Replacements in a minibinder against a deazaflavin-dependent nitroreductase family protein

The target was a deazaflavin-dependent nitroreductase family protein from Mycobacteriales.

Target sequence: MIKEFRENAGKVAGAYAGVDLILLTTIGAKSGKPHTTPLGPCYRGDTMYVSSFIEDKYPAWWYNIKANPQVRIEFRNKTHQGAGKVLEGVDYDEFAAWVLANNPLLADFQSKVERPIPLVVLTIAGEG

Starting binder: SKSYVELFVDEYNKFKAANGNGILTEAQYEQLLKLYKEDAEKITDPVELELNHQVMLAIHSRFKRDHQ

A model of the two together, with the target as the first chain:
């Protein structure tokens, strides 16, 4: 999956033509080693965010970003340095309300779990 | 056995054969998501299951942008 993703600039030939996954690289909270995972980017206007459908825990990249906000984002054939912000408190509540009203996939998942879905906003260096 | 990528390619090719324009209609988008949801019920590897859902998010995001 990651190999094919990179060989096609973030797209896979054929049926994946129009599906733009990102590769998110975070710094391991304990190991200091890079951890890369493919994620489906989501958007609120120009703000990119990511989430997870794991029921029983938050994903490793959530913990890594909470410890070190520096990330690398691979999208198509470009690599970007950036930052992740784990939303918490009132910022989470405001953003989550919007997500649940506007993203039916995440709304459905949130309805099935008590744990608040993780929400992380991604920014690329030089963007505000 | 087929990887998750190969399964996605198979299902998407079925939809493209039924629709020649490359931009999904709302009905085709909903049918594609239904197939991914049905596939999720068969996936036992938690890494593959999470990736299945991440692809569904990417499809949703692309559909929303294509229909702005």
């Amino acid at each position: 999956m990651i190999k094919e993703f990179r060989e096609n600039a973030g797209k896979v030939a054929g049926a994946y033509a129009g599906v733009d996954l990102i590769l998110l690289t975070t710094i391991g909270a304990k190991s200091g080693k890079p951890h890369t995972t493919p994620l489906g980017p989501c958007y609120r206007g120009d703000t990119m965010y990511v989430s997870s459908f794991i029921e029983d825990k938050y994903p490793a990249w959530w913990y890594n970003i909470k410890a070190n906000p520096q990330v690398r984002i691979e999208f198509r054939n470009k690599t970007h340095q950036g930052a992740g912000k784990v939303l918490e408190g009132v910022d989470y509540d405001e953003f989550a309300a919007w997500v649940l009203a506007n993203n039916p996939l995440l709304a459905d998942f949130q309805s099935k779990v008590e744990r608040p879905i993780p929400l992380v906003v991604l920014t690329i260096a030089g963007e505000g | 056995s087929k990887s998750y990528v190969e399964l996605f390619v198979d299902e998407y090719n079925k939809f493209k054969a039924a629709n020649g324009n490359g931009i999904l209609t709302e009905a085709q988008y909903e049918q594609l998501l239904k197939l991914y949801k049905e596939d999720a019920e068969k996936i036992t590897d938690p890494v593959e299951l999470e990736l299945n859902h991440q692809v569904m998010l990417a499809i949703h995001s692309r559909f929303k942008r294509d229909h702005q």

All structures and binding changes here were computed rather than measured, and reflect how a prediction of each complex rated its interface.

The first mutant, V5K + F8V + K37I, left the modelled interface about level with the starting design, which remained the reference. Binder V5, in helix 1, had rested against target M1 and Y16, whereas lysine only grazed Y16, as did the new V8. In helix 2, I37 lost the lysine's faint contact with target L105. The binder repositioned, apparently without depending much on these contacts.

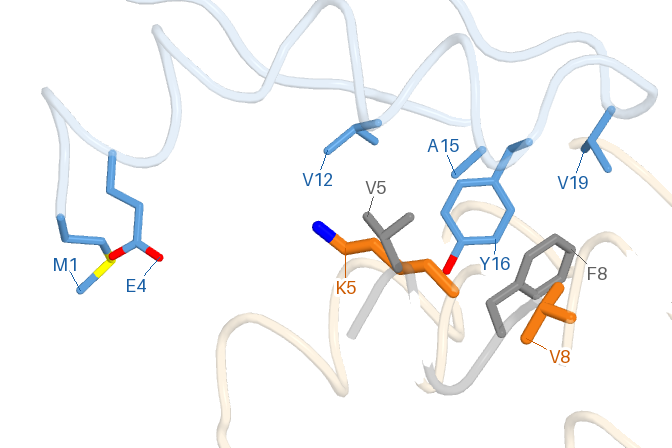
V5K and F8V near target M1, A15 and Y16, with old side chains gray, new ones orange and target residues blue. Only one of the repeated predictions is pictured each time, with dashes for its possible hydrogen bonds; the description keeps to bonds found in a majority of the models.

With K14E, the modelled interface improved, and this mutant became the reference. Neither residue at this helix 1 position made steady contact with the target, so the contacts do not explain the gain. The binder did settle differently, and the charge reversal may have acted indirectly.

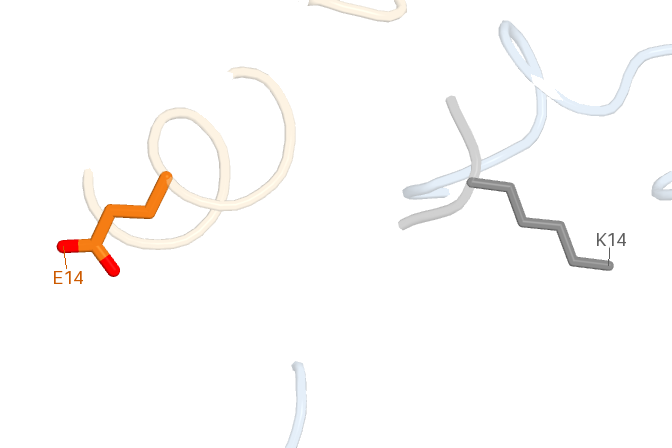
K14E with the old binder laid onto the new pose and no target residue close enough to draw.

E50T made the modelled interface deteriorate and was dropped. In helix 3, the glutamate had hydrogen-bonded to target S52 and the backbone of F53 while lying against I54. Threonine merely brushed I54, the binder moved, and its M56 lost target L105. The short side chain probably could not reach far enough to offer anything in exchange.

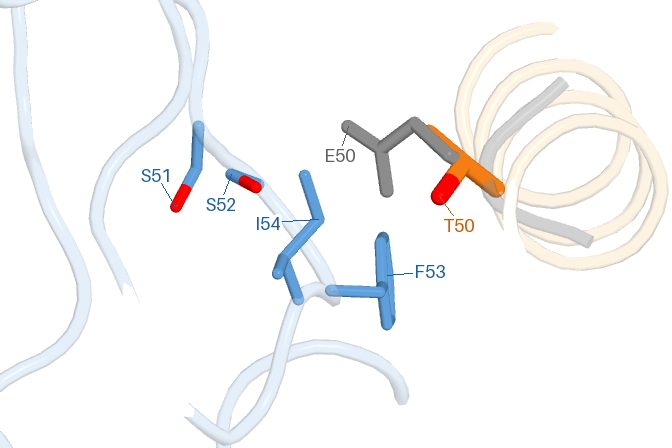
E50T beside target S51, S52, F53 and I54.

F15V + L32P + S61G also gave a poorer modelled interface than the reference. Binder F15 had touched target G18 and R76, and binder L32 target Y16, but neither replacement kept steady contact. In helix 3, S61 had hydrogen-bonded to the backbone of target P41 and leaned on Y43, both of which glycine only skimmed. Proline and glycine also tend to destabilize helices, so any of the replacements could have contributed.

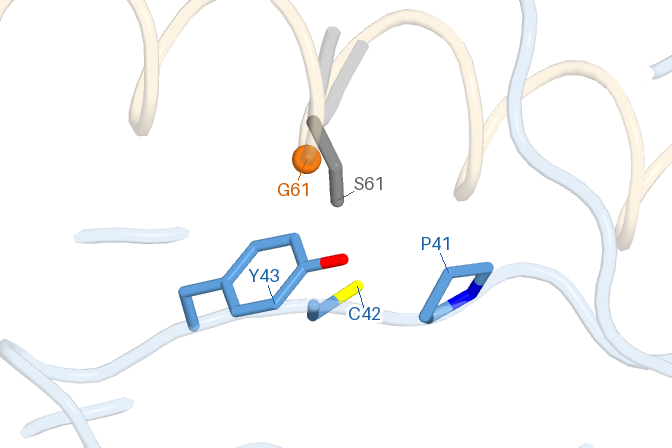
S61G beside target P41, C42 and Y43.

Under V5I + L32E + L57D, the modelled interface deteriorated sharply. Binder L57, in helix 3, had nestled among target C42, F53, L105 and L106. Aspartate kept C42 and F53 and hydrogen-bonded to N103, but lost both leucines. Putting a charge in this greasy patch was a likely cost, though it was not tested alone. In the altered pose, binder I5 traded target Y43 and D46 for P38, and binder E32 lost target Y16.

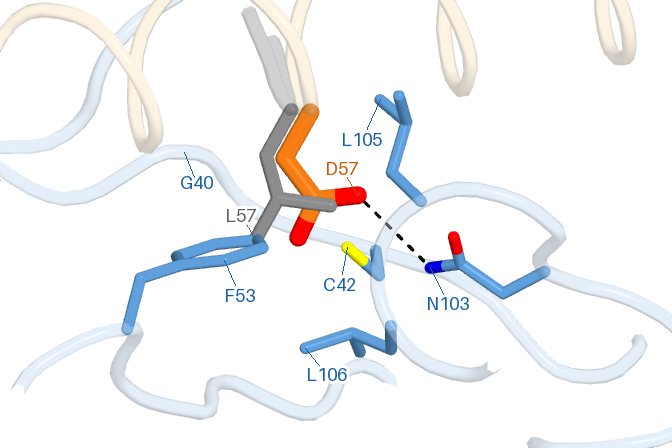
L57D among target C42, F53, N103, L105 and L106.

K64E made no real difference to the modelled interface and was not kept. Both side chains, near the end of helix 3, only just reached target N102. The pose changed, but so marginal a contact seemed indifferent to charge.

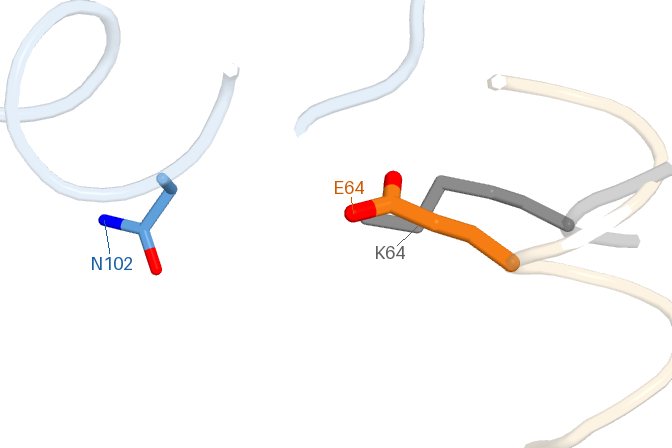
K64E next to target N102.

F15Y + L24S + I43N brought a large deterioration in the modelled interface. As the binder resettled, its position 15 left target G18 and R76 for G14, Y16 and A17. The loop residues S24 and N43 made only glancing contacts where their predecessors had made no steady ones. Losing those hydrophobic side chains may have loosened the binder's own fold, but the contacts gave no clear cause.

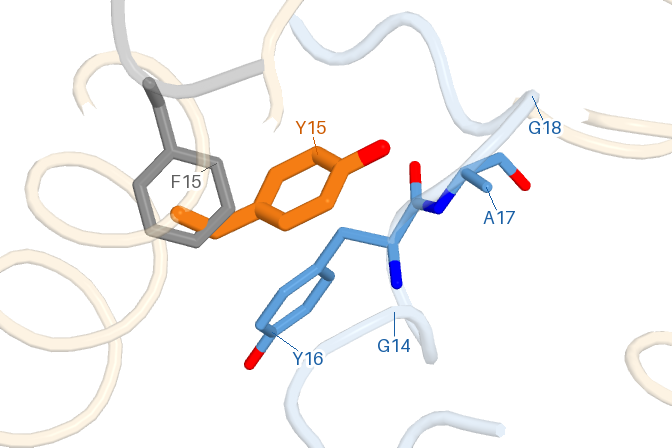
F15Y near target G14, Y16, A17 and G18, with the old binder laid onto the new pose.

For Y12F + Q28E + I43K, the modelled interface deteriorated too. Binder Y12, in helix 1, had lightly touched target D20 and R76, while phenylalanine lay against V19 and L21 in a shifted pose. Binder positions 28 and 43 stayed clear of the target. The new hydrophobic contact looked reasonable, so the loss was not evident from the contacts.

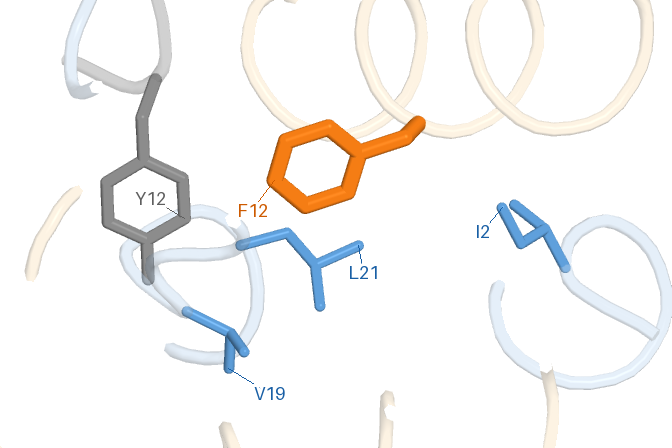
Y12F near target I2, V19 and L21, with the old binder laid onto the new pose.

L32I left the modelled interface essentially unchanged, and the K14E design stayed the reference. This helix 2 residue exchanged target Y16 for A9 and A13, while binder D66 picked up a hydrogen bond to target Y16. A similarly sized hydrophobic side chain seemed an even trade.

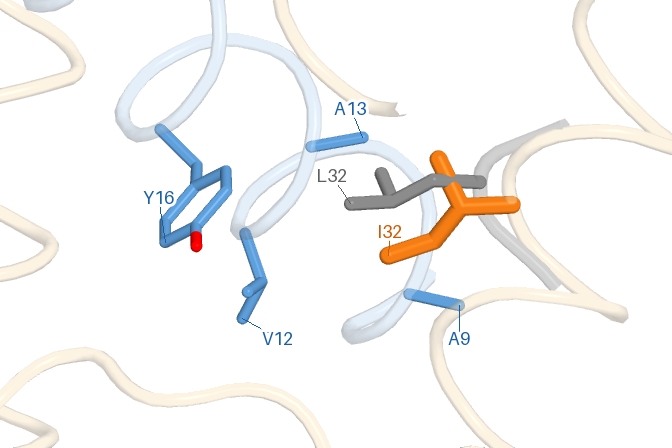
L32I near target A9, V12, A13 and Y16.

H60W neither improved nor worsened the modelled interface appreciably. The histidine in helix 3 had sat against target P104 and L105, and the larger ring also covered N102 and N103. However, the binder moved and its L57 lost target L106, which may have offset the extra coverage.

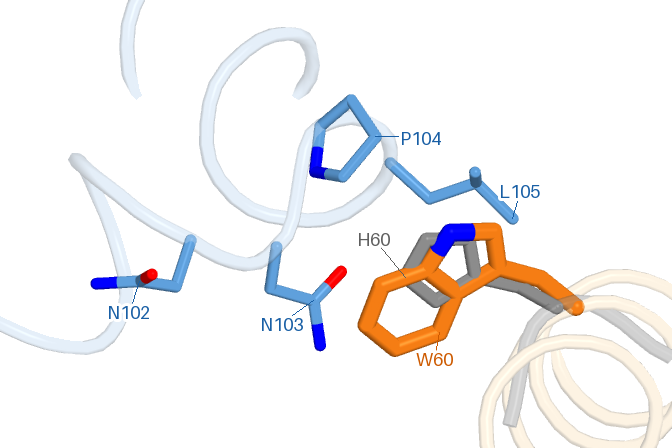
H60W against target N102, N103, P104 and L105.

With V5T + L32A + R65G, the modelled interface deteriorated heavily. Binder R65, in helix 3, had formed a salt bridge with target D20 and rested on Y43. Binder V5 had touched target Y43 and D46, and binder L32 target Y16. None of the replacements held a steady contact in the new pose, so the combined loss plausibly explained the result.

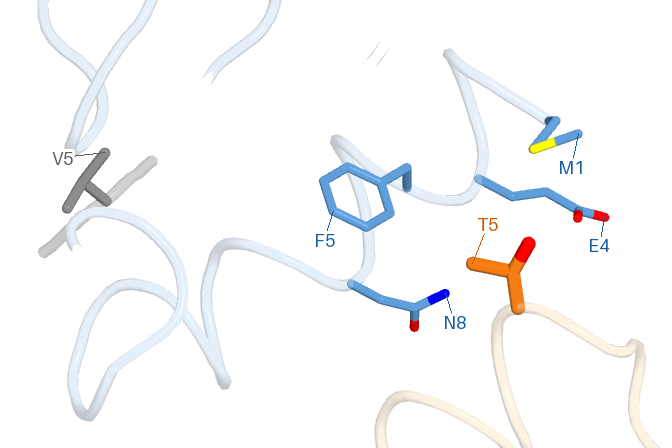
V5T near target M1, E4, F5 and N8, with the old binder laid onto the new pose.

L7I was neutral for the modelled interface and was set aside. The leucine in helix 1 had only grazed target H80 and I124, and isoleucine made no steady contact after the binder shifted. There was probably little to lose here.

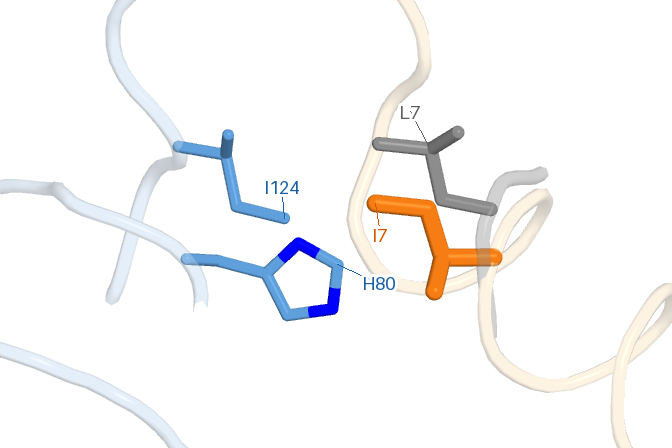
L7I near target H80 and I124.

D39E + L57P + K64F caused the modelled interface to deteriorate severely, and the prediction could no longer place the binder reliably. In the reference, binder D39 had no steady target contact and K64 only a faint one, whereas L57 filled the patch around target F53 and L105. Proline there would remove that side chain and disrupt helix 3, making it the main suspect, although it was not isolated.

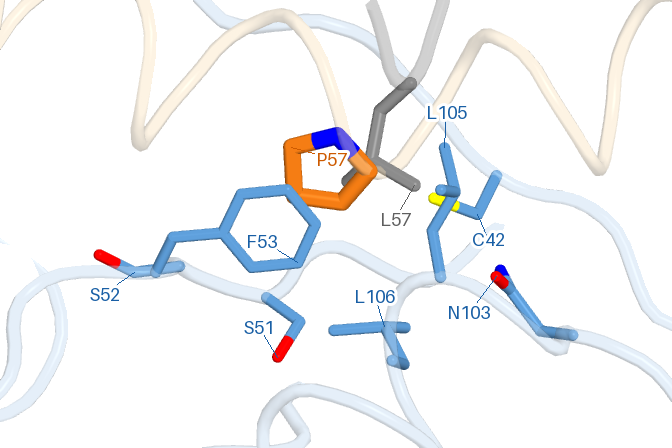
L57P with target C42, F53, L105, L106 and neighbouring residues.

V5P + A17D + D39Y improved the modelled interface, and all three replacements were carried into the new reference. Binder position 5 left target Y43 and D46 for Y16, which binder E6 and V9 now also touched. Binder N13 gained a hydrogen bond to the backbone of target A17. Proline is often tolerated near the start of a helix and may have helped reseat helix 1. Binder D17 and Y39 made no steady target contact, but indirect contributions could not be excluded.

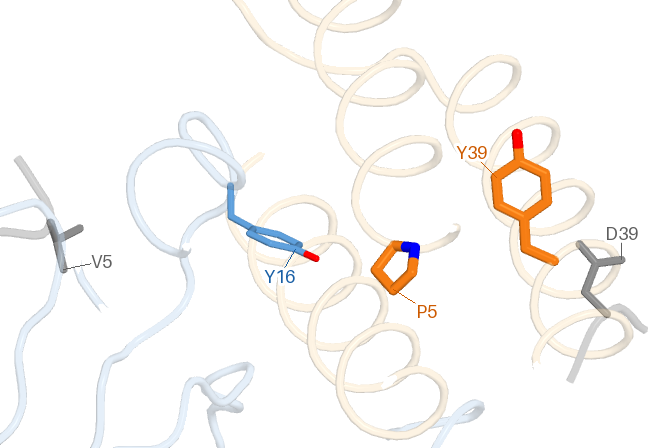
V5P and D39Y with target Y16, the old binder laid onto the new pose.

Against this reference, P5F + N13R + R65L left the modelled interface much the same. Binder F5 still met target Y16, binder L65 still met target Y43, and binder R13 hydrogen-bonded to the backbone of target G14 instead of A17. Binder E6 and V9 lost contacts, while K16 gained a bond to the target G18 backbone. Neither proline at 5 nor a charge at 65 appeared essential in this combination.

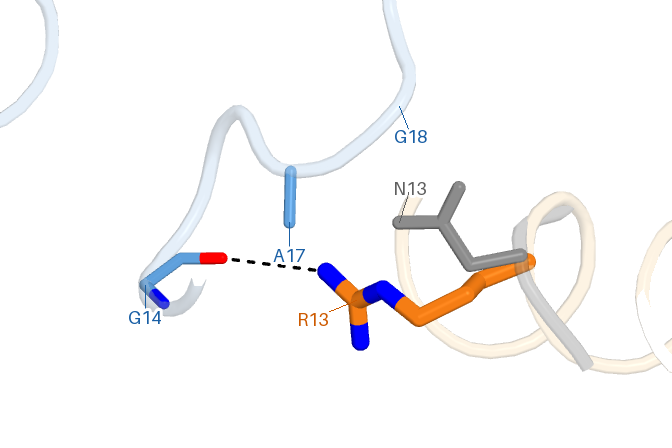
N13R near target G14, A17 and G18.

Y36F + Q54W + H60R made the modelled interface deteriorate. Binder Q54, in helix 3, had hydrogen-bonded to the backbone of target G40 and S51. Tryptophan kept only the contact with target L39, and nearby binder E50 lost its bond to the target F53 backbone. Binder R60 gave up target P104 and L105 for N102 and N103, while F36 sat more firmly on target L105. Crowding a polar site with a bulky ring was a plausible cause, though the other replacements may have shared the blame.

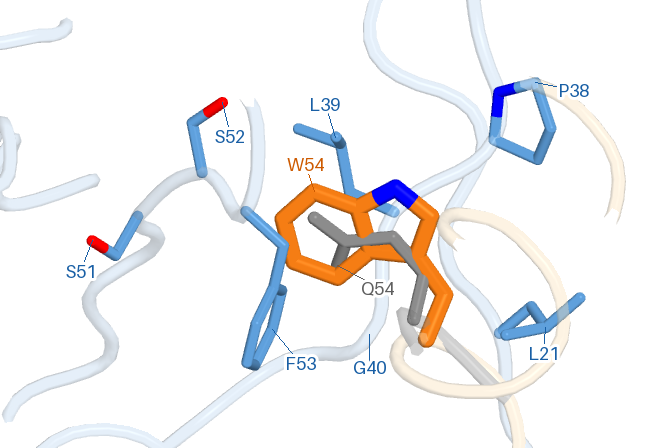
Q54W among target P38, L39, G40, S51, S52 and F53.

After K16R + E30Q + Y39F, the modelled interface held steady, so the reference stood. Arginine turned binder K16's faint contact with target G18 into a backbone hydrogen bond, while positions 30 and 39 in helix 2 remained off the target. That peripheral bond apparently added little.

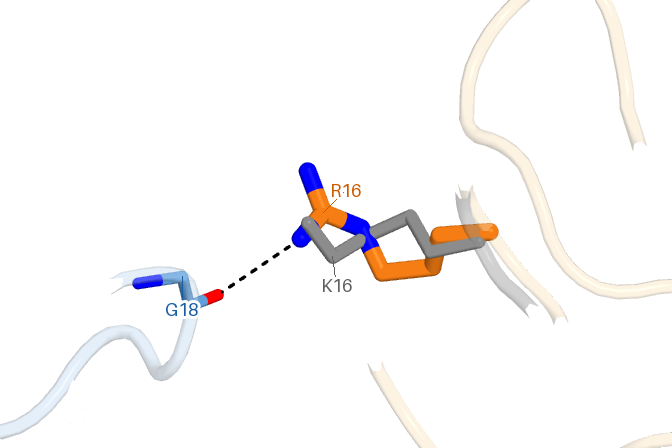
K16R beside target G18.

E50F produced no clear change in the modelled interface and was not adopted. Phenylalanine abandoned the glutamate's hydrogen bonds to target S52 and F53 and lay against T37, P38 and L39 instead. Binder H53 gained target F109, while binder L57 lost target F53. Unlike threonine, the ring may have been large enough to make up for the lost bonds with new packing.

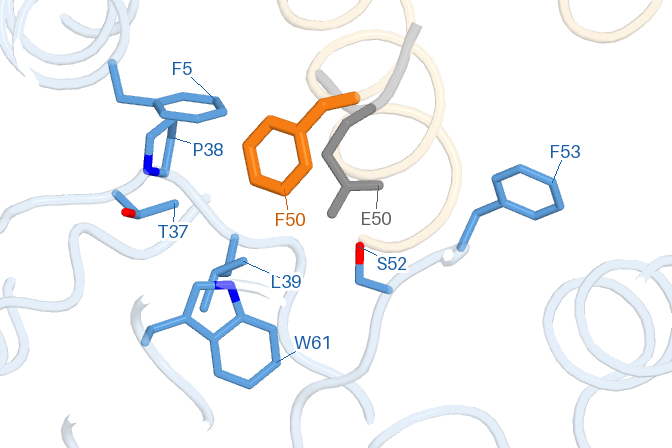
E50F near target T37, P38, L39, S52 and F53.

The best design overall was V5P + K14E + A17D + D39Y, whose modelled interface was confidently predicted and greatly improved over the start.

Final binder: SKSYPELFVDEYNEFKDANGNGILTEAQYEQLLKLYKEYAEKITDPVELELNHQVMLAIHSRFKRDHQ

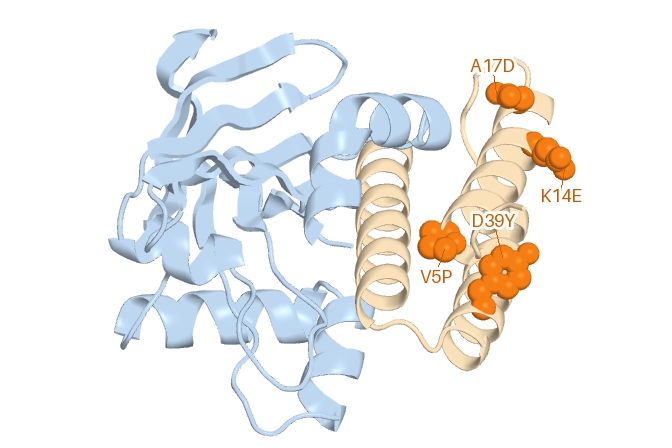
The final complex, with the target pale blue, the binder pale orange and side chains that differ from the start as orange spheres.

The predictions favored an intact helix 3 carrying most of the interface. Binder L57 supplied a hydrophobic side chain to target C42, F53, L105 and L106, flanked by H53, M56 and H60, with tryptophan tolerated at 60. Binder Q54 and S61 supplied polar groups to the target backbone at G40, S51 and P41. Position 50 accepted either glutamate bonding to target S52 and F53 or phenylalanine against P38 and L39, and position 65 either arginine or leucine against target Y43. In helix 1, the favored arrangement placed binder P5, E6 and V9 against target Y16, with V9 and Y12 against target V19. Glutamate at binder position 14 helped without touching the target.

The predictions argued directly against threonine at binder position 50. From combined replacements only, they also cautioned against aspartate or proline at 57, tryptophan at 54, glycine at 61 or 65, proline, glutamate or alanine at 32, and losing binder F15 or I43.